The target is an antitoxin VbhA domain-containing protein from Xanthomonas, possibly just one domain of it. Its site is a largely helical surface with an adjoining loop, and the binder is a nanobody of 121 residues. All structures and binding effects described here are computed, not measured.

Target sequence: MGRKATPTEYHLTKPLIGEEERAFRTEMVETTYKVLRANNVRPPKRVKHLSQLYVDGLISDKELSALLNARVSK

Starting nanobody: QVQLQESGGGLVQPGGSLRLSCAASGFTFRAYVMSWVRQAPGEGREWVSSISSNGLFIWYADSVKGRFTIARDNVKNTLYLLMDSLKSDDTAVYYCAKTDPSSEAGEPDYWGQGTQVTVSS

Computed backbone of the complex, before any changes:
Amino acid sequence: MGRKATPTEYHLTKPLIGEEERAFRTEMVETTYKVLRANNVRPPKRVKHLSQLYVDGLISDKELSALLNARVSK
Amino acid sequence: QVQLQESGGGLVQPGGSLRLSCAASGFTFRAYVMSWVRQAPGEGREWVSSISSNGLFIWYADSVKGRFTIARDNVKNTLYLLMDSLKSDDTAVYYCAKTDPSSEAGEPDYWGQGTQVTVSS
Repeated sequence: MGRKATPTEYHLTKPLIGEEERAFRTEMVETTYKVLRANNVRPPKRVKHLSQLYVDGLISDKELSALLNARVSK
Repeated sequence: QVQLQESGGGLVQPGGSLRLSCAASGFTFRAYVMSWVRQAPGEGREWVSSISSNGLFIWYADSVKGRFTIARDNVKNTLYLLMDSLKSDDTAVYYCAKTDPSSEAGEPDYWGQGTQVTVSS
């Protein structure tokens, strides 16, 4: 007995955040980095990585804030 | 009409503290990256600090890092700069600036009138 396969089953994988929220996060991060570039400031690799996780919905506002404010081992 | 009104400047001794405010009106404050920029006599404008629209990304010029704190209140439409451990090199007019998300190069699209900060013994 074959399994009923419908297109909707593969569409049940939901994005981690909604498309509107992803667009907002993307625009805000890009604008911030434009401002930094205009002032000859380069974000560290760690901050760029966290920004991408945030844009992709892998971390929340609260998690991003905590990670950006964390004192990493120096 | 866009308006940015800086206040809180003044004369202070080295090592002292000041709190600057920038009252914003005429635009949707919470949608903009906000910055502080300063200009010392006879100098070009120097970027001091920026804060993202939602307040989560904050950056400082190396010359002020650890001494200055930027903050924003998106309910009151106000930008702040808390300045501690002030030095004579911090003497300048301080400007509040906004950057539209549509900006191509990240340049401010509006500047306030500025508030004078003077650090002298």

Numbering runs sequentially along each chain, not by an antibody scheme. Each step makes replacements in the parent sequence, meaning the best design so far.

Step 1 is S50D+T99V+G106Y. In the parent, T99 of CDR3 rests on target V35, S50 of CDR2 grazes the same valine, and G106 skims target K34, V35 and A38. After these replacements, the binder is predicted to hold the target far more loosely. No reliable pose emerges, but a charge beside a nonpolar valine or a bulky ring in place of glycine could be responsible.

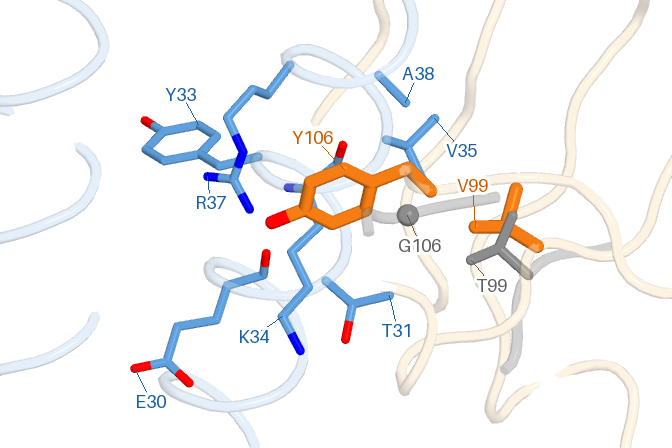
G106Y and T99V are overlaid on the parent's pose, with old side chains gray, new ones orange, and target residues including K34, V35 and A38 blue. Each close-up shows one of several predicted models, with close polar atoms joined by dashes; the description keeps to bonds found in a majority of the models.

Step 2 is S35Y+S50D+A105P. Both serines lightly touch target V35, while A105 brushes target K34 and A38. This form is expected to grip much less tightly, and its placement is uncertain. S50D recurs, which casts suspicion on it, although tyrosine could crowd the interface and proline could distort CDR3.

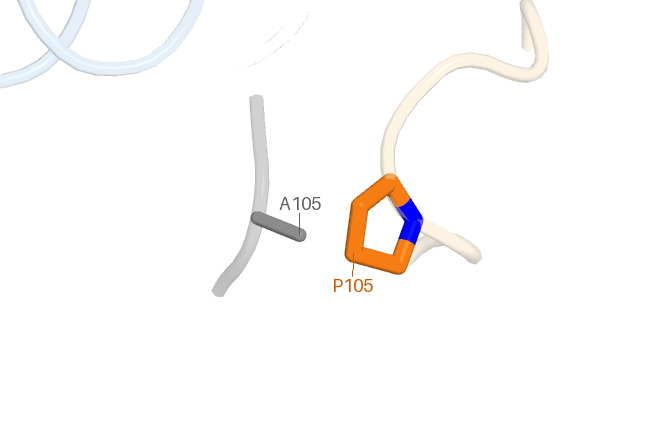
A105P is overlaid on the parent's pose, with no target residue near enough to draw.

Step 3 is L56V+F57Y+E104R. In CDR2, L56 lies against target Y54, D61 and L64, and F57 sits among target M28, V29, S51, L64 and L68; E104 grazes target K34. The modelled complex is about as tight as the parent's. V56 meets target L64 and S65, Y57 reaches target T32 and hydrogen-bonds to S51, and R104 stays peripheral. Framework W47 loses target L36, so gains and losses may cancel. Ties leave the parent sequence unchanged.

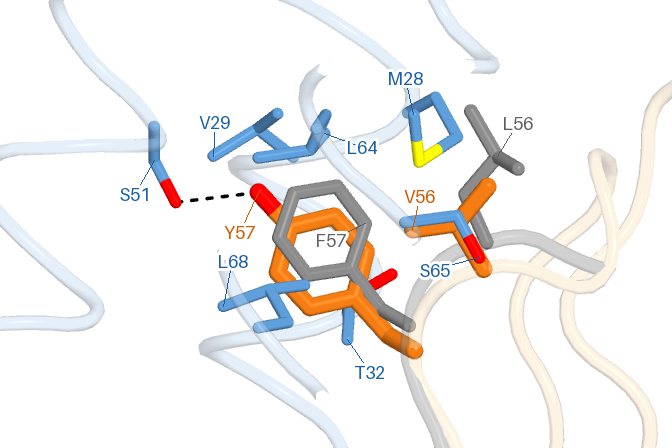
F57Y and L56V appear with target M28, V29, T32, S51, L64, S65 and L68.

Step 4 is W59K+A105E. W59 of CDR2 spreads across target L36, V41, P43, P44 and V47, whereas A105 only skims target K34 and A38. Set against the parent, the variant's predicted binding is far inferior, with no dependable pose. Lysine probably substitutes poorly for a broad ring on this nonpolar patch, though A105E may contribute.

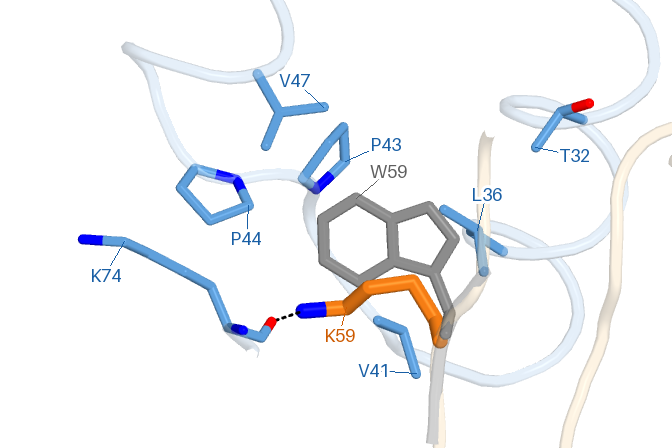
W59K is shown with target residues including L36, V41, P43, P44 and V47.

Step 5 is F57I+G106A, changing the ring among target M28, V29, S51, L64 and L68, and the glycine near target K34, V35 and A38. Afterwards, the binder is computed to hold on about as tightly as its parent. I57 keeps target M28 and V29 and trades the rest for T32 and Y33, while A106 grazes only target A38. Binder V33 and S52 gain target T32, and P101 loses target E27. The surface around position 57 seems to accept different hydrophobic shapes.

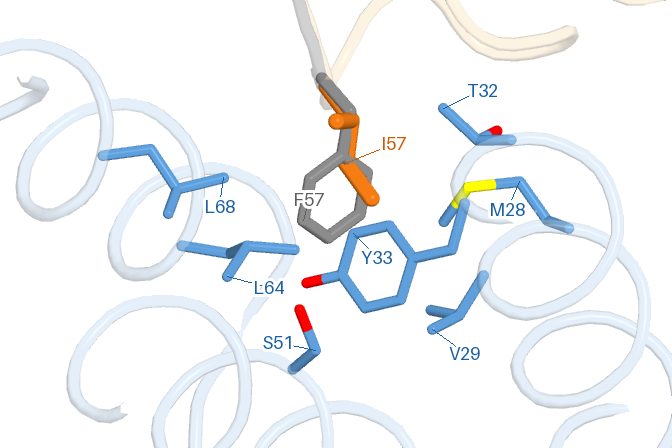
F57I appears with target M28, V29, T32, Y33, S51, L64 and L68.

Step 6 is S35G+N54F+P101L. S35 grazes target V35, N54 of CDR2 touches target M28 and hydrogen-bonds to target Y54, and P101 of CDR3 leans on target E27. This form's predicted grip is far weaker, and its pose is unresolved. Phenylalanine cannot make the asparagine's hydrogen bond, which is one plausible cause.

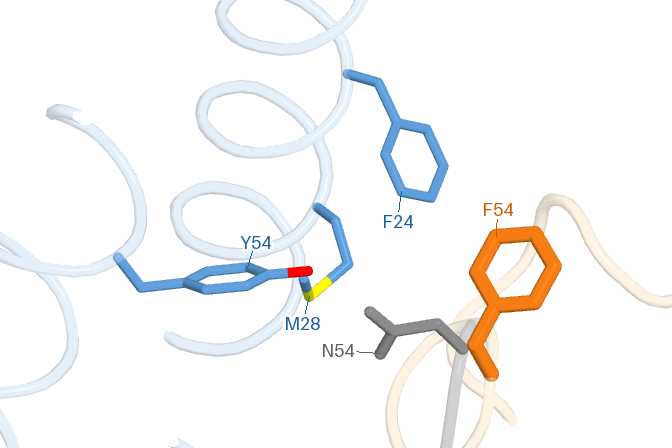
N54F is overlaid on the parent's pose beside target F24, M28 and Y54.

Step 7 is L56I+T99K+G106S. L56 contacts target Y54, D61 and L64, T99 rests on target V35, and G106 skims that valine and its neighbors. The complex is predicted to be much looser than the parent's. There is no trustworthy pose to inspect, but a long, charged lysine may fit badly where compact threonine met the valine.

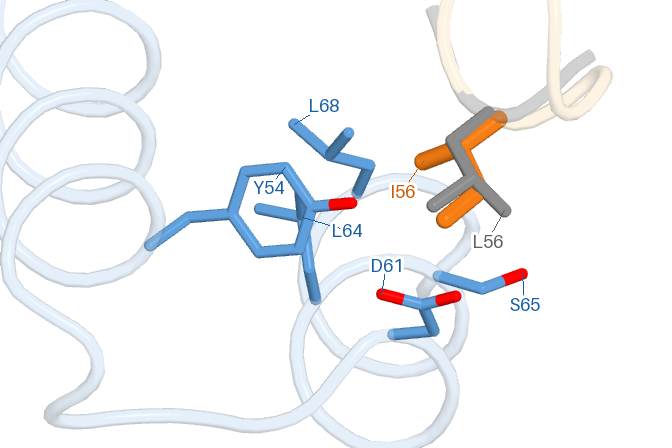
L56I is shown with target Y54, D61, L64, S65 and L68.

Step 8 is S35R+S53R+E104R. The old contacts are all faint: S35 with target V35, S53 with target F24 and M28, and E104 with target K34. Compared with the parent, computed binding is far poorer, without a settled pose. E104R was tolerated in step 3, so the likelier problem is large, charged side chains replacing serines beside hydrophobic residues.

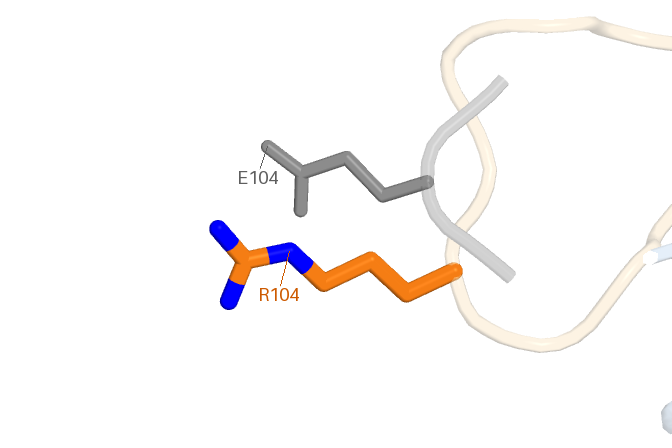
E104R is overlaid on the parent's pose, with no target residue within drawing distance.

Step 9 is F57Y+A105S. F57 nestles among target M28, V29, S51, L64 and L68, and A105 brushes target K34 and A38. With these replacements, the binder is predicted to hold on more tightly, and it becomes the parent sequence. Y57 again reaches target T32 and hydrogen-bonds to S51, while S105 keeps alanine's light contacts. The P101 backbone gains a hydrogen bond to target T31, and W47 loses target L36. The new bonds may help, but F57Y brought no net gain in step 3, and neither replacement can take sole credit.

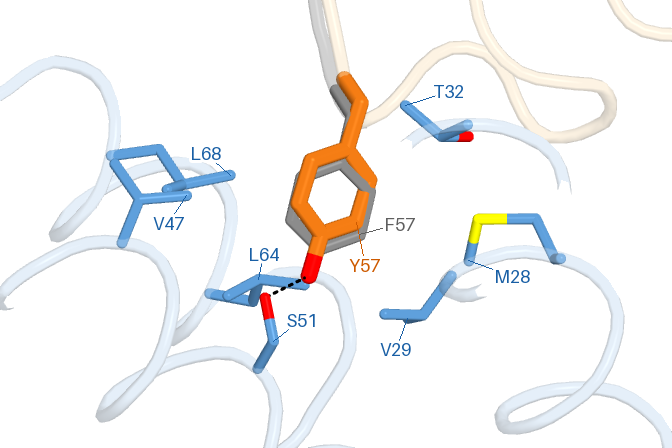
F57Y appears with target M28, V29, T32, V47, S51, L64 and L68.

Step 10 is V33I+Y57F+E104G. V33 of CDR1 lies on target T31 and V35, Y57 bonds to target S51, and E104 grazes target K34. This form is expected to grip less tightly. I33 adds target T32, F57 exchanges target T32 for V47 and gives up the hydrogen bond, and G104 remains marginal. These modest shifts do not clearly explain the decline.

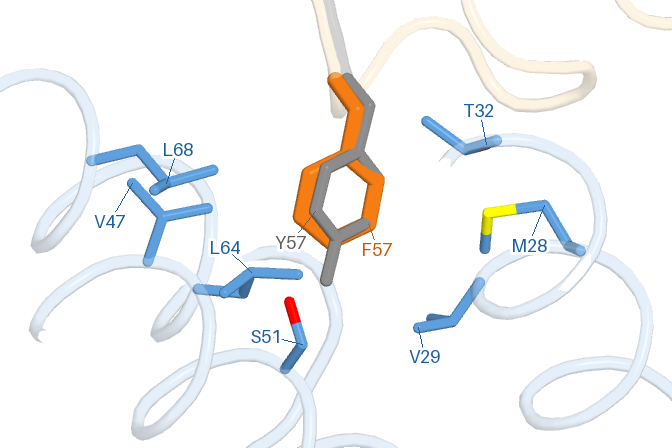
Y57F is shown with target M28, V29, T32, V47, S51, L64 and L68.

Step 11 is F29S+Y57F+P101V. F29 of CDR1 has no lasting target contact, Y57 bonds to target S51, and P101 touches target E27 while its backbone bonds to T31. The modelled complex is tighter than the parent's, and all three replacements are carried forward alongside A105S.

Both hydrogen bonds disappear, so neither looks essential. F57 now meets target V29, T32, Y54, L64 and L68, and V101 keeps target E27. S29 makes no steady contact itself, yet nearby R30 and A31 settle onto target F24, and A31 reaches target M28 as binder S52 and N54 leave it. Removing the ring at 29 may let CDR1 shift toward the target, although that replacement is not tested alone.

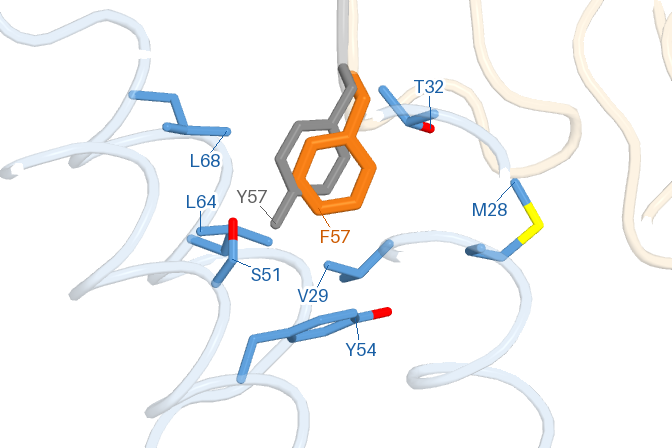
Y57F appears with target M28, V29, T32, S51, Y54, L64 and L68.

Step 12 is S53G+N54Y. S53 brushes target M28, and N54 now touches target F24 while still bonding to target Y54. Against the new parent, predicted binding is inferior. The introduced tyrosine keeps target F24 but loses the hydrogen bond, G53 loses contact, and binder S52 replaces A31 on target M28. As in step 6, an aromatic ring seems a poor substitute for the small amide, though glycine may also loosen the loop.

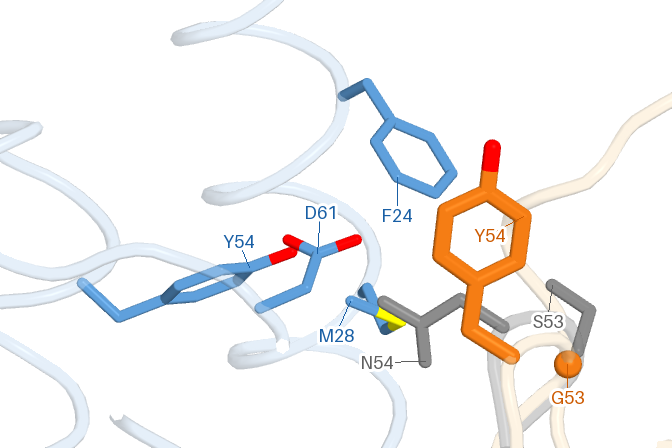
N54Y and S53G are shown with target F24, M28, Y54 and D61.

Step 13 is V101S+E107D+P108F, all in CDR3. V101 rests on target E27, E107 grazes target A38, and P108 has no steady partner. The altered binder is expected to hold on about as well as the parent. S101 makes only glancing contacts, D107 has no lasting one, and F108 brushes target V35 and N39. Binder S52, N54 and F57 regain target M28, perhaps offsetting the lighter contact at 101 and W59's loss of target V41.

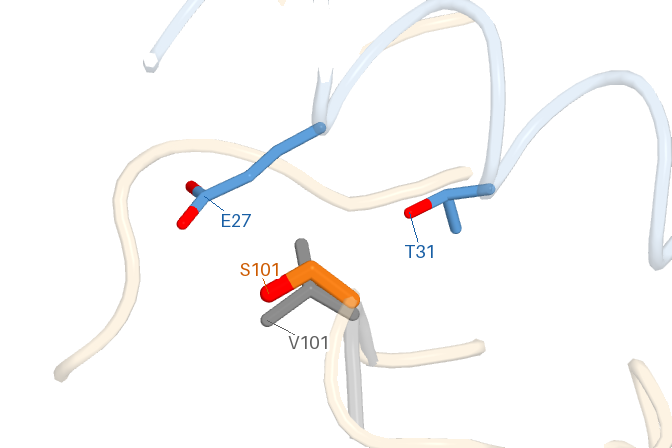
V101S appears beside target E27 and T31.

Step 14 is S35G+W59R. S35 skims target V35, and W59 covers target L36, V41, P43, P44 and V47. This form has a weaker computed grip. R59 retains only target L36 and P44, and G35 loses its contact. Reduced coverage of the hydrophobic patch is a likely cost, consistent with the earlier lysine.

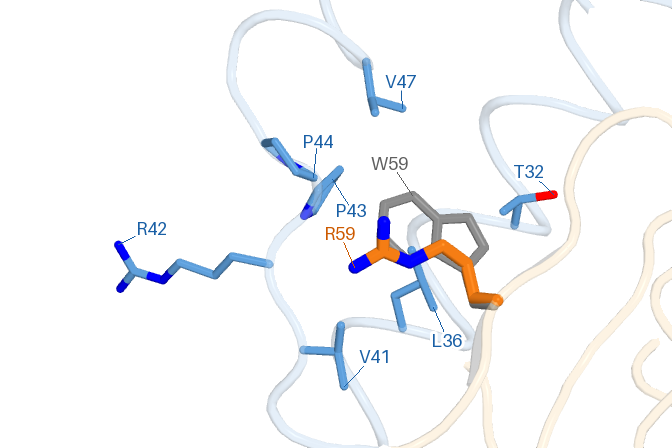
W59R is shown with target T32, L36, V41, R42, P43, P44 and V47.

Step 15 is L56V+S103R+E104G. L56 touches target Y54, D61 and L64, S103 makes a backbone hydrogen bond to target K34, and E104 skims target K34 and R37. The complex is predicted to be about as tight as the parent's. V56 loses target Y54, and R103 and G104 merely brush target K34, without the bond. That bond may be worth little because water can replace it.

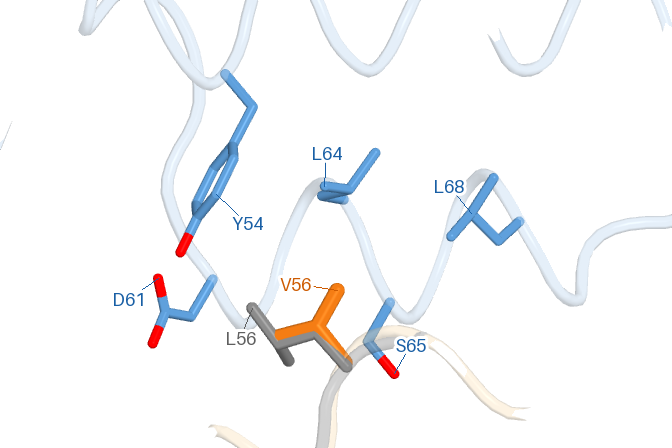
L56V appears with target Y54, D61, L64, S65 and L68.

Step 16 is L56V+E107D, shortening both the leucine on target Y54, D61 and L64 and the glutamate near target A38. Set beside the parent, the variant is essentially indistinguishable in computed binding. V56 keeps target D61 and L64, and D107 still grazes target A38. A smaller aliphatic side chain apparently suffices at 56.

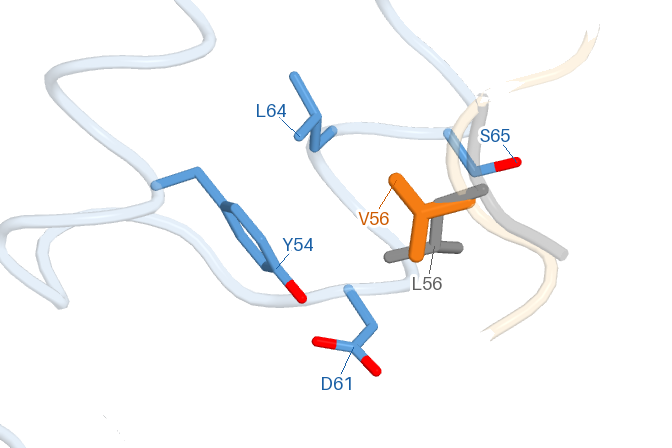
L56V is shown with target Y54, D61, L64 and S65.

Step 17 is N54Y+W59I. N54 touches target F24 and bonds to target Y54, while W59 spans the patch around target P43 and P44. After these replacements, the predicted hold is looser. The new tyrosine keeps target F24 without the bond, and I59 reaches only target L36. Either loss could matter, and the contacts suggest that covering this patch takes breadth as well as hydrophobicity.

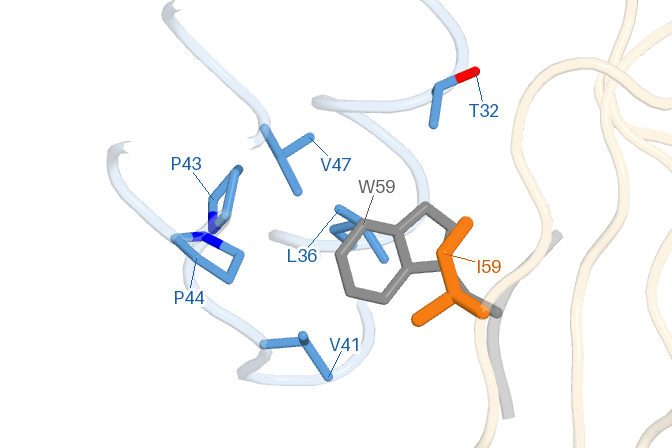
W59I appears with target T32, L36, V41, P43, P44 and V47.

Step 18 is R30F+V33I+D100Q. R30 lies on target F24, V33 on target T31 and V35, and D100 grazes target T31. This form is modelled to grip about as tightly as the parent. F30 contacts target M1 instead, I33 adds target T32, Q100 stays marginal, and N54 regains target M28. The extra packing may balance what position 30 gives up.

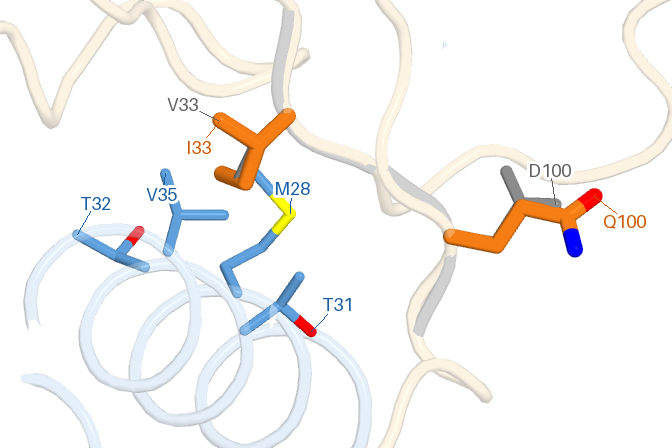
V33I and D100Q are shown with target M28, T31, T32 and V35.

Step 19 is A31E+S35Y+S53L. A31 sits against target F24 and M28, while S35 and S53 lightly touch target V35 and M28, respectively. The computed complex is far looser than the parent's. Y35 now presses on target V35, L53 and binder Y32 meet target F24, and Y32 also touches and hydrogen-bonds to target E27. However, E31 loses contact and N54 leaves target F24. Added charge and bulk probably disturb a close fit, at a cost the new contacts cannot repay.

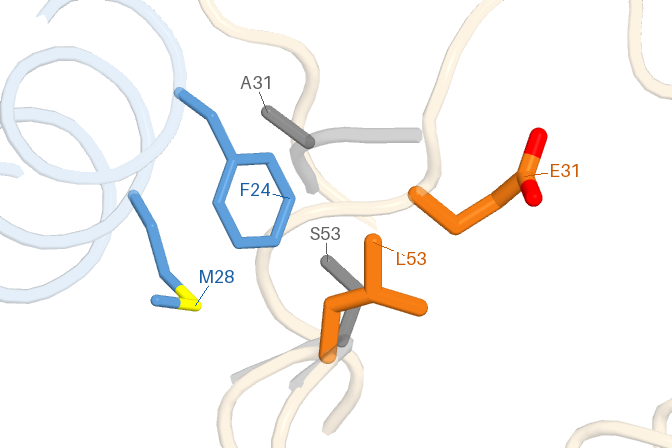
A31E and S53L appear beside target F24 and M28, with the old binder overlaid on the new pose.

The best design is the one from step 11, predicted to bind far better than the starting nanobody. It carries F29S+P101V+A105S, since position 57 has returned to phenylalanine.

Final sequence: QVQLQESGGGLVQPGGSLRLSCAASGFTSRAYVMSWVRQAPGEGREWVSSISSNGLFIWYADSVKGRFTIARDNVKNTLYLLMDSLKSDDTAVYYCAKTDVSSESGEPDYWGQGTQVTVSS

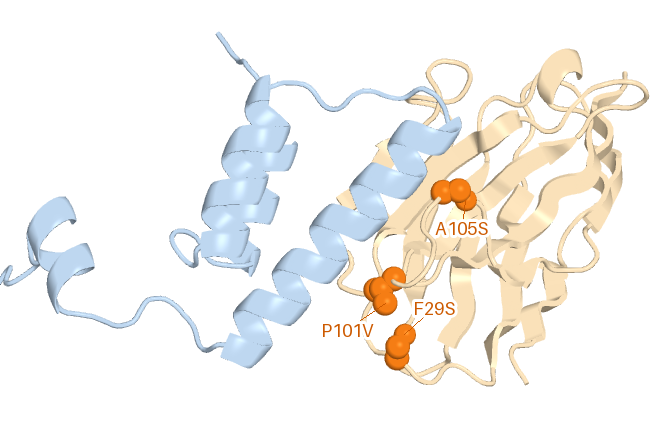
The whole final complex shows the target in pale blue, the binder in pale orange, and side chains that differ from the start as orange spheres.

The predictions favor a binder anchored by CDR2: a broad tryptophan at 59 over target L36, V41, P43, P44 and V47, and asparagine at 54 bonding to target Y54. Position 57 accepts phenylalanine, tyrosine or isoleucine near target V29 and T32, and 56 accepts leucine or valine against target L64. Framework W47 adds packing on target L36, N39 and V41, while compact V33 and T99 meet target V35. The favored combination of S29, V101 and S105 comes with R30 and A31 lying on target F24, though the individual contributions remain unresolved. Binder positions 103, 104 and 107 appear more forgiving.

The predictions disfavor narrower or charged side chains at 59, aromatic rings at 54, and charge or bulk at the small binder residues 31, 35, 50, 53 and 99. Variants with glycine at 35 or 53 also fare worse, so serine is the safer choice there. All these warnings are inferred from grouped replacements, but together they suggest that a residue making little contact does not necessarily have room to grow.